# Side-chain preferences of a minibinder against a bacterial chitinase

The target was a chitinase from Pseudomonadota, possibly a single domain of the enzyme. Its binding site combined hydrophobic patches, acidic side chains and exposed loop backbone.

Target sequence: MTPEWSRPEKIDTIGEREKPVSIDTTPDERRALAGRFRLLAVDALSAELVVRRDAAGILVTGTVRGSVVQPCSVTGDPVPAKVDEPVALRFVEPSTHGGDEEIELSEDSLDTIEIEGGTIDLGEAAAETMALSLDPFPRSPNAATVLKEAGVISEDEARPLGALAGLKAKLEGKG

Starting minibinder: PARIVLRRLERAFEGMRELLRELYAAARGIKDPELRERLMRRLENSWERFEEFYEFKRRIFLRRRRRERRRRR

Predicted structure:
Amino acid sequence: MTPEWSRPEKIDTIGEREKPVSIDTTPDERRALAGRFRLLAVDALSAELVVRRDAAGILVTGTVRGSVVQPCSVTGDPVPAKVDEPVALRFVEPSTHGGDEEIELSEDSLDTIEIEGGTIDLGEAAAETMALSLDPFPRSPNAATVLKEAGVISEDEARPLGALAGLKAKLEGKG
Amino acid sequence: PARIVLRRLERAFEGMRELLRELYAAARGIKDPELRERLMRRLENSWERFEEFYEFKRRIFLRRRRRERRRRR
């Protein structure tokens, strides 16, 4: 299955020297990503990355930035969201023998992805970082008003909806 | 690490499921039948999108954590 935003890098071209890589999306790729992640739109999505090999594998760091539109969980109305997320990943060779004994530095551990087919896909990595960052319960400013006008919640109950959104973020734990 | 993040994701989603259940139950008590049906349909659609959103996040997260599940010597 080919990722919607595919930017493969062959691992045999990646050395210990830092390699800056800048990637952007086309309109077709943004439409496909919107479909994949159940978004109303992806208006912009790009990443600025640095790739290098280290003792533990291939390190990918940088930032994914963009603008998306999510549907409000209550109303379905458009909820714009900015994406400005760090990328911090390590790609490692699949372990078919032995184990993961070389993971002794896990205190500063990064998310780890197994390399498939001798390539890493920087676009897919950035797209997943974006998707993981998105609010699973997006709300429009109008959400509490709609619930109040429908008689589902009282005016007093509508006031703490912002506090509820804070609780949701706290429970999601951004680490 | 990864296991802690997954548990936090699961707890957050369960909290949101409870919220949606409460809103749906309250909406069922709306006396205006046209308004009741419209809001209940919106909440049902939001429930479906919420579950799909949870599943794709979980799938991505598990793929990124595959290496760490091997804790053997």

The 73-residue binder had two helices. The first lay against target Pro136, Phe137 and Leu147, while the second ran past target Ser73 and Phe37 toward Glu128 and Leu132. All structures and binding effects described here, however plausible, were computed rather than measured. Each variant was made from, and compared with, the best design so far, termed the incumbent.

## R42L/R64K

Binder Arg42 grazed target Val74, Thr75 and Val146, whereas Arg64 lay among Leu89, Ile113 and Leu132, paired with Glu128 and made several hydrogen bonds. When R42L/R64K was modeled, the complex seemed about as stable as before, and the incumbent was retained. The variant could not be placed reliably, so whether lysine reproduced those contacts remained uncertain.

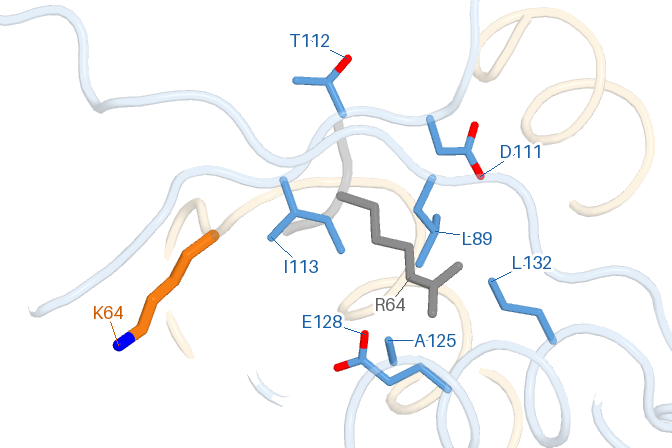
R64K, overlaid on the earlier pose near target Leu89, Glu128 and Leu132, with the old side chain gray, the new one orange and target residues blue. In every panel, a dashed line is a polar contact in that particular model; the text follows the consensus of the predictions, so the two can differ.

## F53I/R63D

In the second helix, binder Phe53 rested on target Leu134 and Pro136, and Arg63 formed a salt bridge with Glu128. The predicted interaction lost strength against the incumbent. No dependable pose emerged; aspartate may have repelled Glu128, but neither substitution was tested alone.

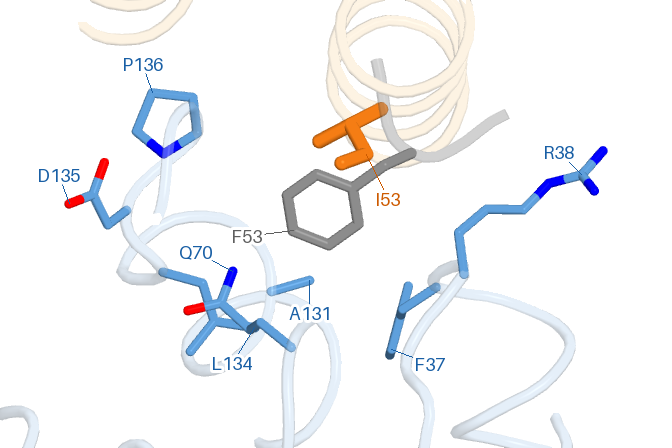
F53I beside target Phe37, Leu134 and Pro136.

## A12V/R73A

Neither Ala12, in the binder's first helix, nor its terminal Arg73 made a persistent target contact. In a word, the prediction was worse. The variant's placement was uncertain, and the contacts offered no explanation.

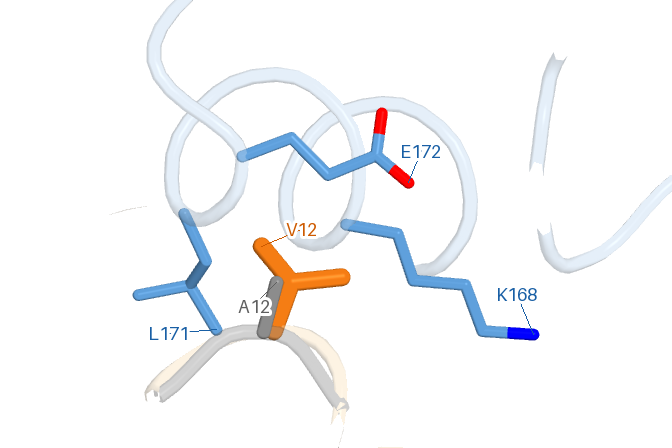
A12V, overlaid on the earlier pose, with target Lys168, Leu171 and Glu172.

## L20W/A26R/F56I

Binder Leu20 contacted target Phe137, Ala26 scarcely reached Val152, and Phe56 leaned on Phe37. The computed verdict was far better, and this variant became the incumbent. Arg26 lay against target Val152, hydrogen-bonded to its backbone and formed a salt bridge with Glu157. Ile56 kept the Phe37 contact, while Trp20 found no lasting partner. Arginine's reach and charge plausibly helped, although its contribution was not isolated.

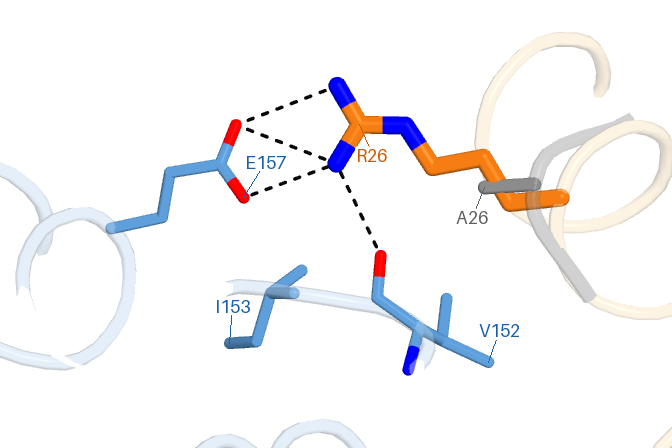
A26R beside target Val152, Ile153 and Glu157.

## R42S/I60R

Binder Arg42 now engaged target Thr75 and Asp77, and Ile60 rested on Glu128 and Leu132. The predicted binding outlook was negative, and the variant was discarded. In a shifted pose, Ser42 hydrogen-bonded to the backbone around target Ser73, and Arg60 gained bonds to Ala125, Glu128 and Thr129. These additions may not have repaid the cost of burying polar groups, or the hydrophobic contacts lost at target Leu147 and Val152.

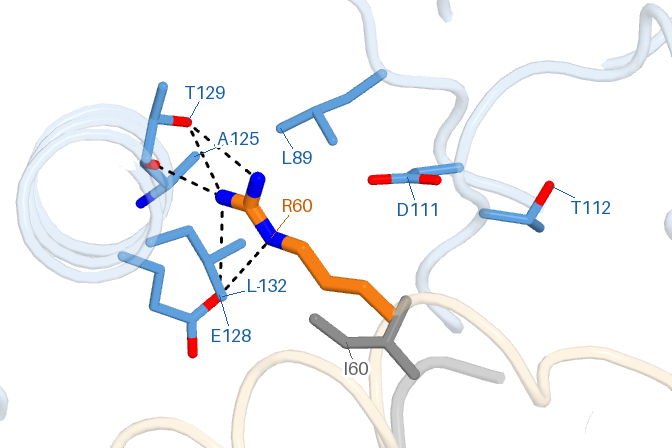
I60R near target Glu128, Thr129 and Leu132, with the old binder overlaid on the new pose.

## A2G/K57E

Binder Ala2 brushed target Asp111, while Lys57 lay across Ala131 and Leu132 and hydrogen-bonded to the Leu134 backbone. When A2G/K57E was modeled, the complex was strongly destabilized. No reliable pose was found. Glutamate cannot donate a hydrogen bond to a backbone carbonyl as lysine can, which suggested one cause, although glycine might also have loosened the first helix.

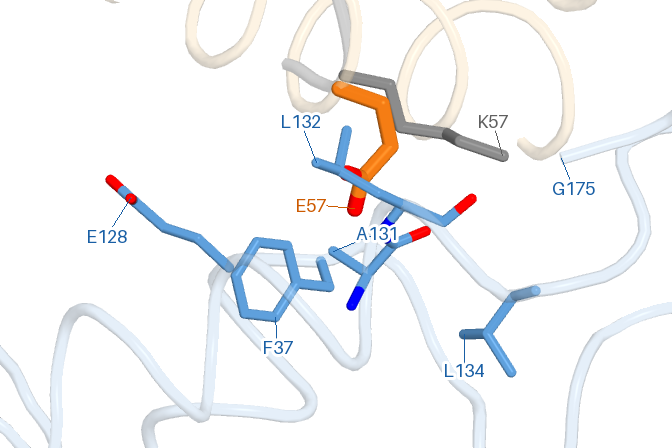
K57E, overlaid on the earlier pose, near target Ala131, Leu132 and Leu134.

## I30Q/R63E

Ile30, in the binder's connecting loop, touched target Val152; Arg63 paired with Glu128 but also sat near the target's positive Arg36. The predicted interaction roughly kept the strength of the incumbent, which stayed in place. Gln30 hydrogen-bonded to the target's Gly151 backbone, and Glu63 faced the like charge of Glu128. New tail contacts, including a salt bridge from binder Arg65 to target Asp111, may have compensated.

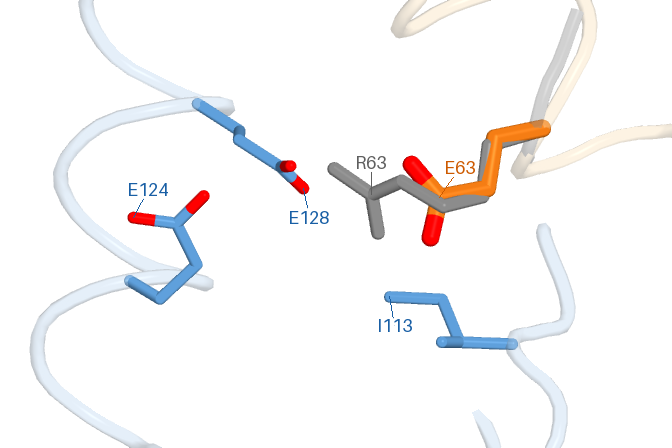
R63E beside target Ile113, Glu124 and Glu128.

## I30Q/F53M

Binder Ile30, against target Val152, was replaced again, this time with Phe53, which contacted Phe37, Ala131 and Leu134. Put briefly, predicted binding was worse. The pose moved: Gln30 bonded to the Ala150 backbone, Met53 retained only Phe37, and binder Arg42 lost its salt bridge. Reduced packing at position 53 was a possible cause, though not evidence that a large residue was required there.

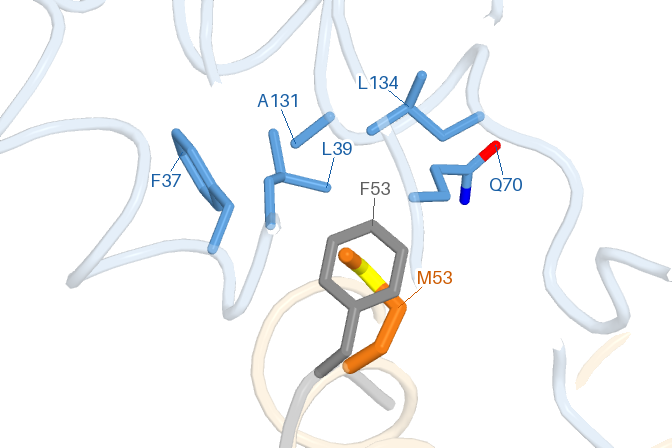
F53M beside target Phe37, Ala131 and Leu134.

## L23Y/R64W

Binder Leu23 contacted target Leu147 and Val152, while Arg64 occupied the patch around Leu89, Ile113 and Leu132 and paired with Glu128. The computed verdict was better, and both substitutions were carried forward. Tyr23 additionally reached target Val74 and Ile153. Trp64 gave up the salt bridge but hydrogen-bonded to Glu128 and packed against it and Thr129. Aromatic rings with polar edges probably suited these partly hydrophobic surfaces.

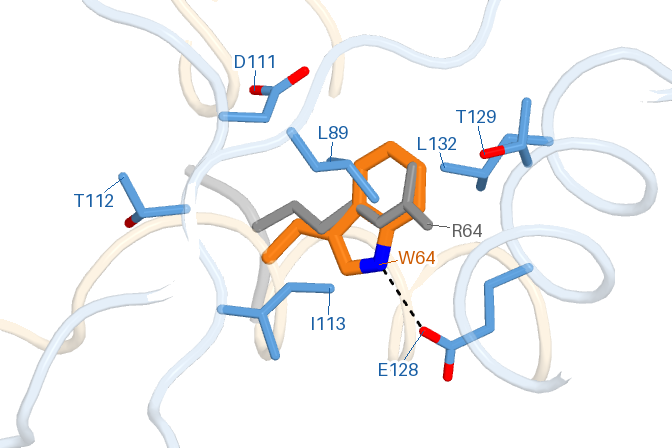
R64W among target Leu89, Ile113, Glu128 and Leu132.

## R42Y/R49H/I60F/R67L

Binder Arg42 paired with target Asp77, and Ile60 contacted Glu128 and Leu132. Arg49 only skimmed Pro71 and Gly76, as Arg67 did Glu114. The modeled binding outlook was strongly negative, with no trustworthy pose. Removing three positive charges against an acidic target, or crowding position 60, could have been responsible.

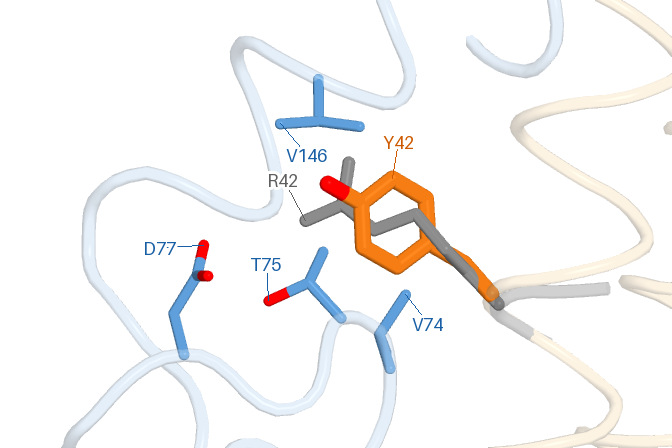
R42Y, overlaid on the earlier pose, near target Val74, Thr75 and Asp77.

## A2S/Y23W/W64R/R67G

Binder Tyr23 and Trp64 covered the target patches around Val152 and Leu132, respectively, while Ala2 and Arg67 lightly touched Asp111 and Glu114. Modeling these substitutions gave a destabilized complex. In a shifted pose, Trp23 lacked the Val74 contact, and Arg64 recovered its salt bridge but no longer packed on Leu132. Ser2 and Gly67 had no steady partners. The loss was consistent with a preference for Tyr23 and Trp64, without separating their effects.

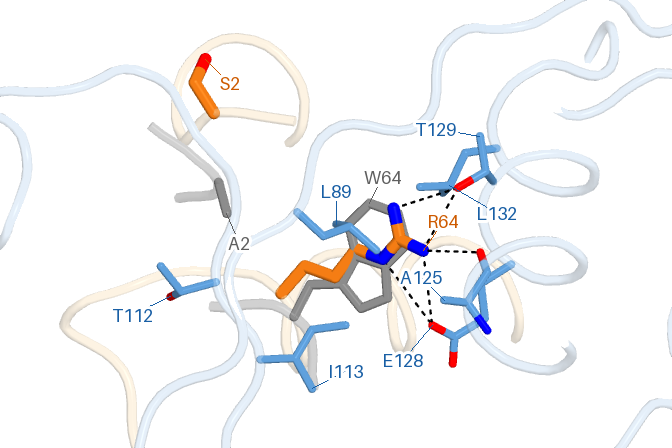
W64R and A2S, with target Leu89, Ile113, Glu128 and Leu132.

## V5R/L35R/F53G/K57Q

Binder Val5 had no regular partner, Leu35 touched target Ala150, Phe53 contacted Phe37 and Leu134, and Lys57 bonded to the Leu134 backbone. The predicted interaction gained strength, making this variant the incumbent. Arg5 and Arg35 hydrogen-bonded to the target backbone at Leu132 and Ala150, respectively, and Gln57 did so at both Ala131 and Leu134. Gly53 hardly touched Pro136. The pose shifted, so removing the ring may have let the binder settle into these bonds, but the gain belonged to all four substitutions together.

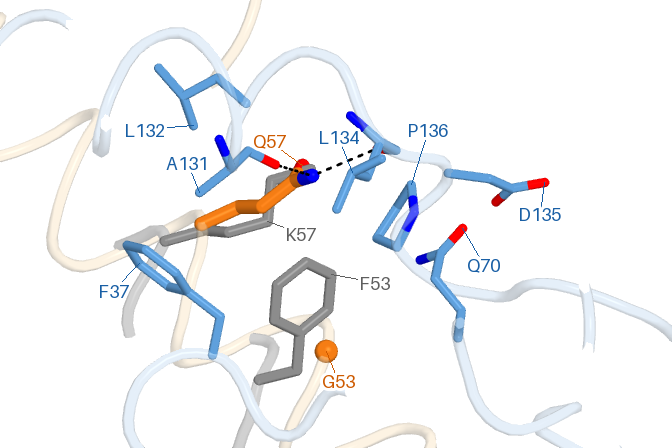
K57Q and F53G near target Ala131, Leu132, Leu134 and Pro136.

## L9A/I56S

Binder Leu9 rested on target Pro136, and Ile56 on Phe37 and Arg38. In short, the prediction was far worse. Ala9 lost contact, Ser56 only grazed Phe37, and the binder moved, separating its Phe13 from target Phe137. Both smaller side chains probably left hydrophobic surface uncovered.

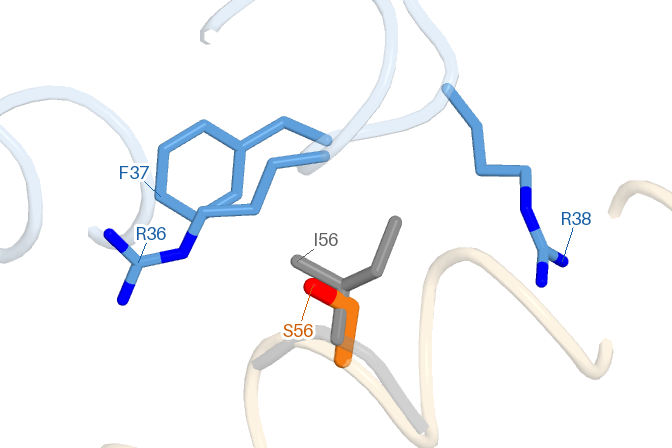
I56S beside target Arg36, Phe37 and Arg38.

## R42A/F50V

Binder Arg42, by now without its salt bridge, touched target Val146, while Phe50 contacted Ser73 and Phe137. The computed call was better, and the variant became the incumbent. Ala42 made no sustained contact, and Val50 kept only Phe137. Smaller residues might have eased the fit beside the target's Ser73 loop, but the contacts did not explain the gain.

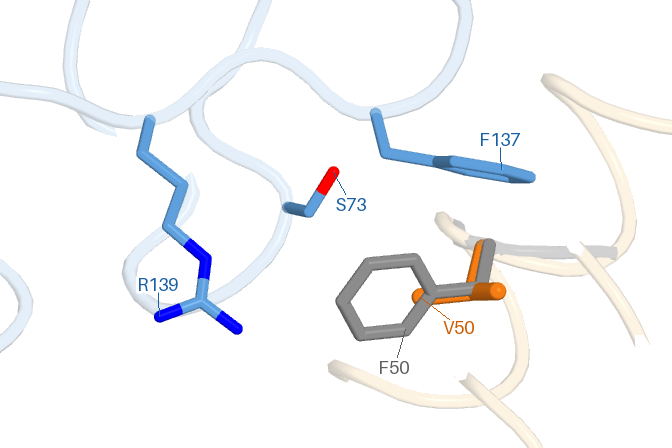
F50V beside target Ser73, Phe137 and Arg139.

## Y54L/R63N/R67Q/R72K

Binder Tyr54 lay against target Phe137, and Arg63 contacted Ile113 and paired with Glu128. In the tail, Arg67 brushed Glu102 and Glu114, and Arg72 was unengaged. The predicted binding outlook was strongly negative, and the incumbent stood. Leu54 lost Phe137, Asn63 scarcely reached Glu128, and Lys72 remained free. Gln67 hydrogen-bonded to Glu114, apparently too little to offset the lost packing and positive charge.

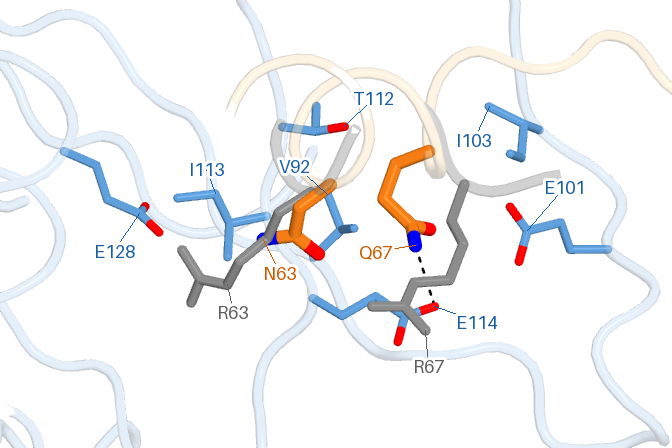
R67Q and R63N near target Ile113, Glu114 and Glu128.

## The final design and what the target favored

The best design was the R42A/F50V variant, which also inherited L20W/A26R/F56I, L23Y/R64W and V5R/L35R/F53G/K57Q. It was predicted to bind far better than the start, with a confidently modeled interface.

Final sequence: PARIRLRRLERAFEGMRELWREYYARARGIKDPERRERLMRALENSWERVEEGYEIQRRIFLRWRRRERRRRR

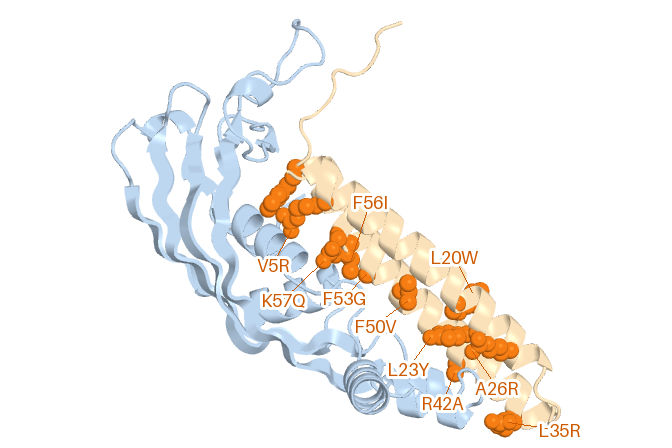
The final complex, with the target pale blue, the binder pale orange and side chains that differ from the start as orange spheres.

The predictions favored an aromatic residue toward each end of the interface: binder Tyr23 against target Leu147, Val152 and Ile153, and Trp64 against Leu89, Ile113 and Leu132. Between them, binder Leu9, Phe13, Met16, Val50 and Tyr54 gathered around target Phe137, while aliphatic Ile56 and Ile60 covered Phe37 and Leu132. Long hydrogen-bond donors on the binder (Arg26, Arg35, Arg49 and Gln57) suited exposed target backbone, and Arg26 and Arg63 complemented Glu157 and Glu128. In the final pose, small residues sufficed at binder positions 42, 50 and 53.

Because substitutions came in groups, these individual preferences remained inferences. The predictions argued against shrinking the hydrophobic side chains at positions 9, 54 and 56, placing an acid at 57, enlarging position 60, or removing several positive charges at once.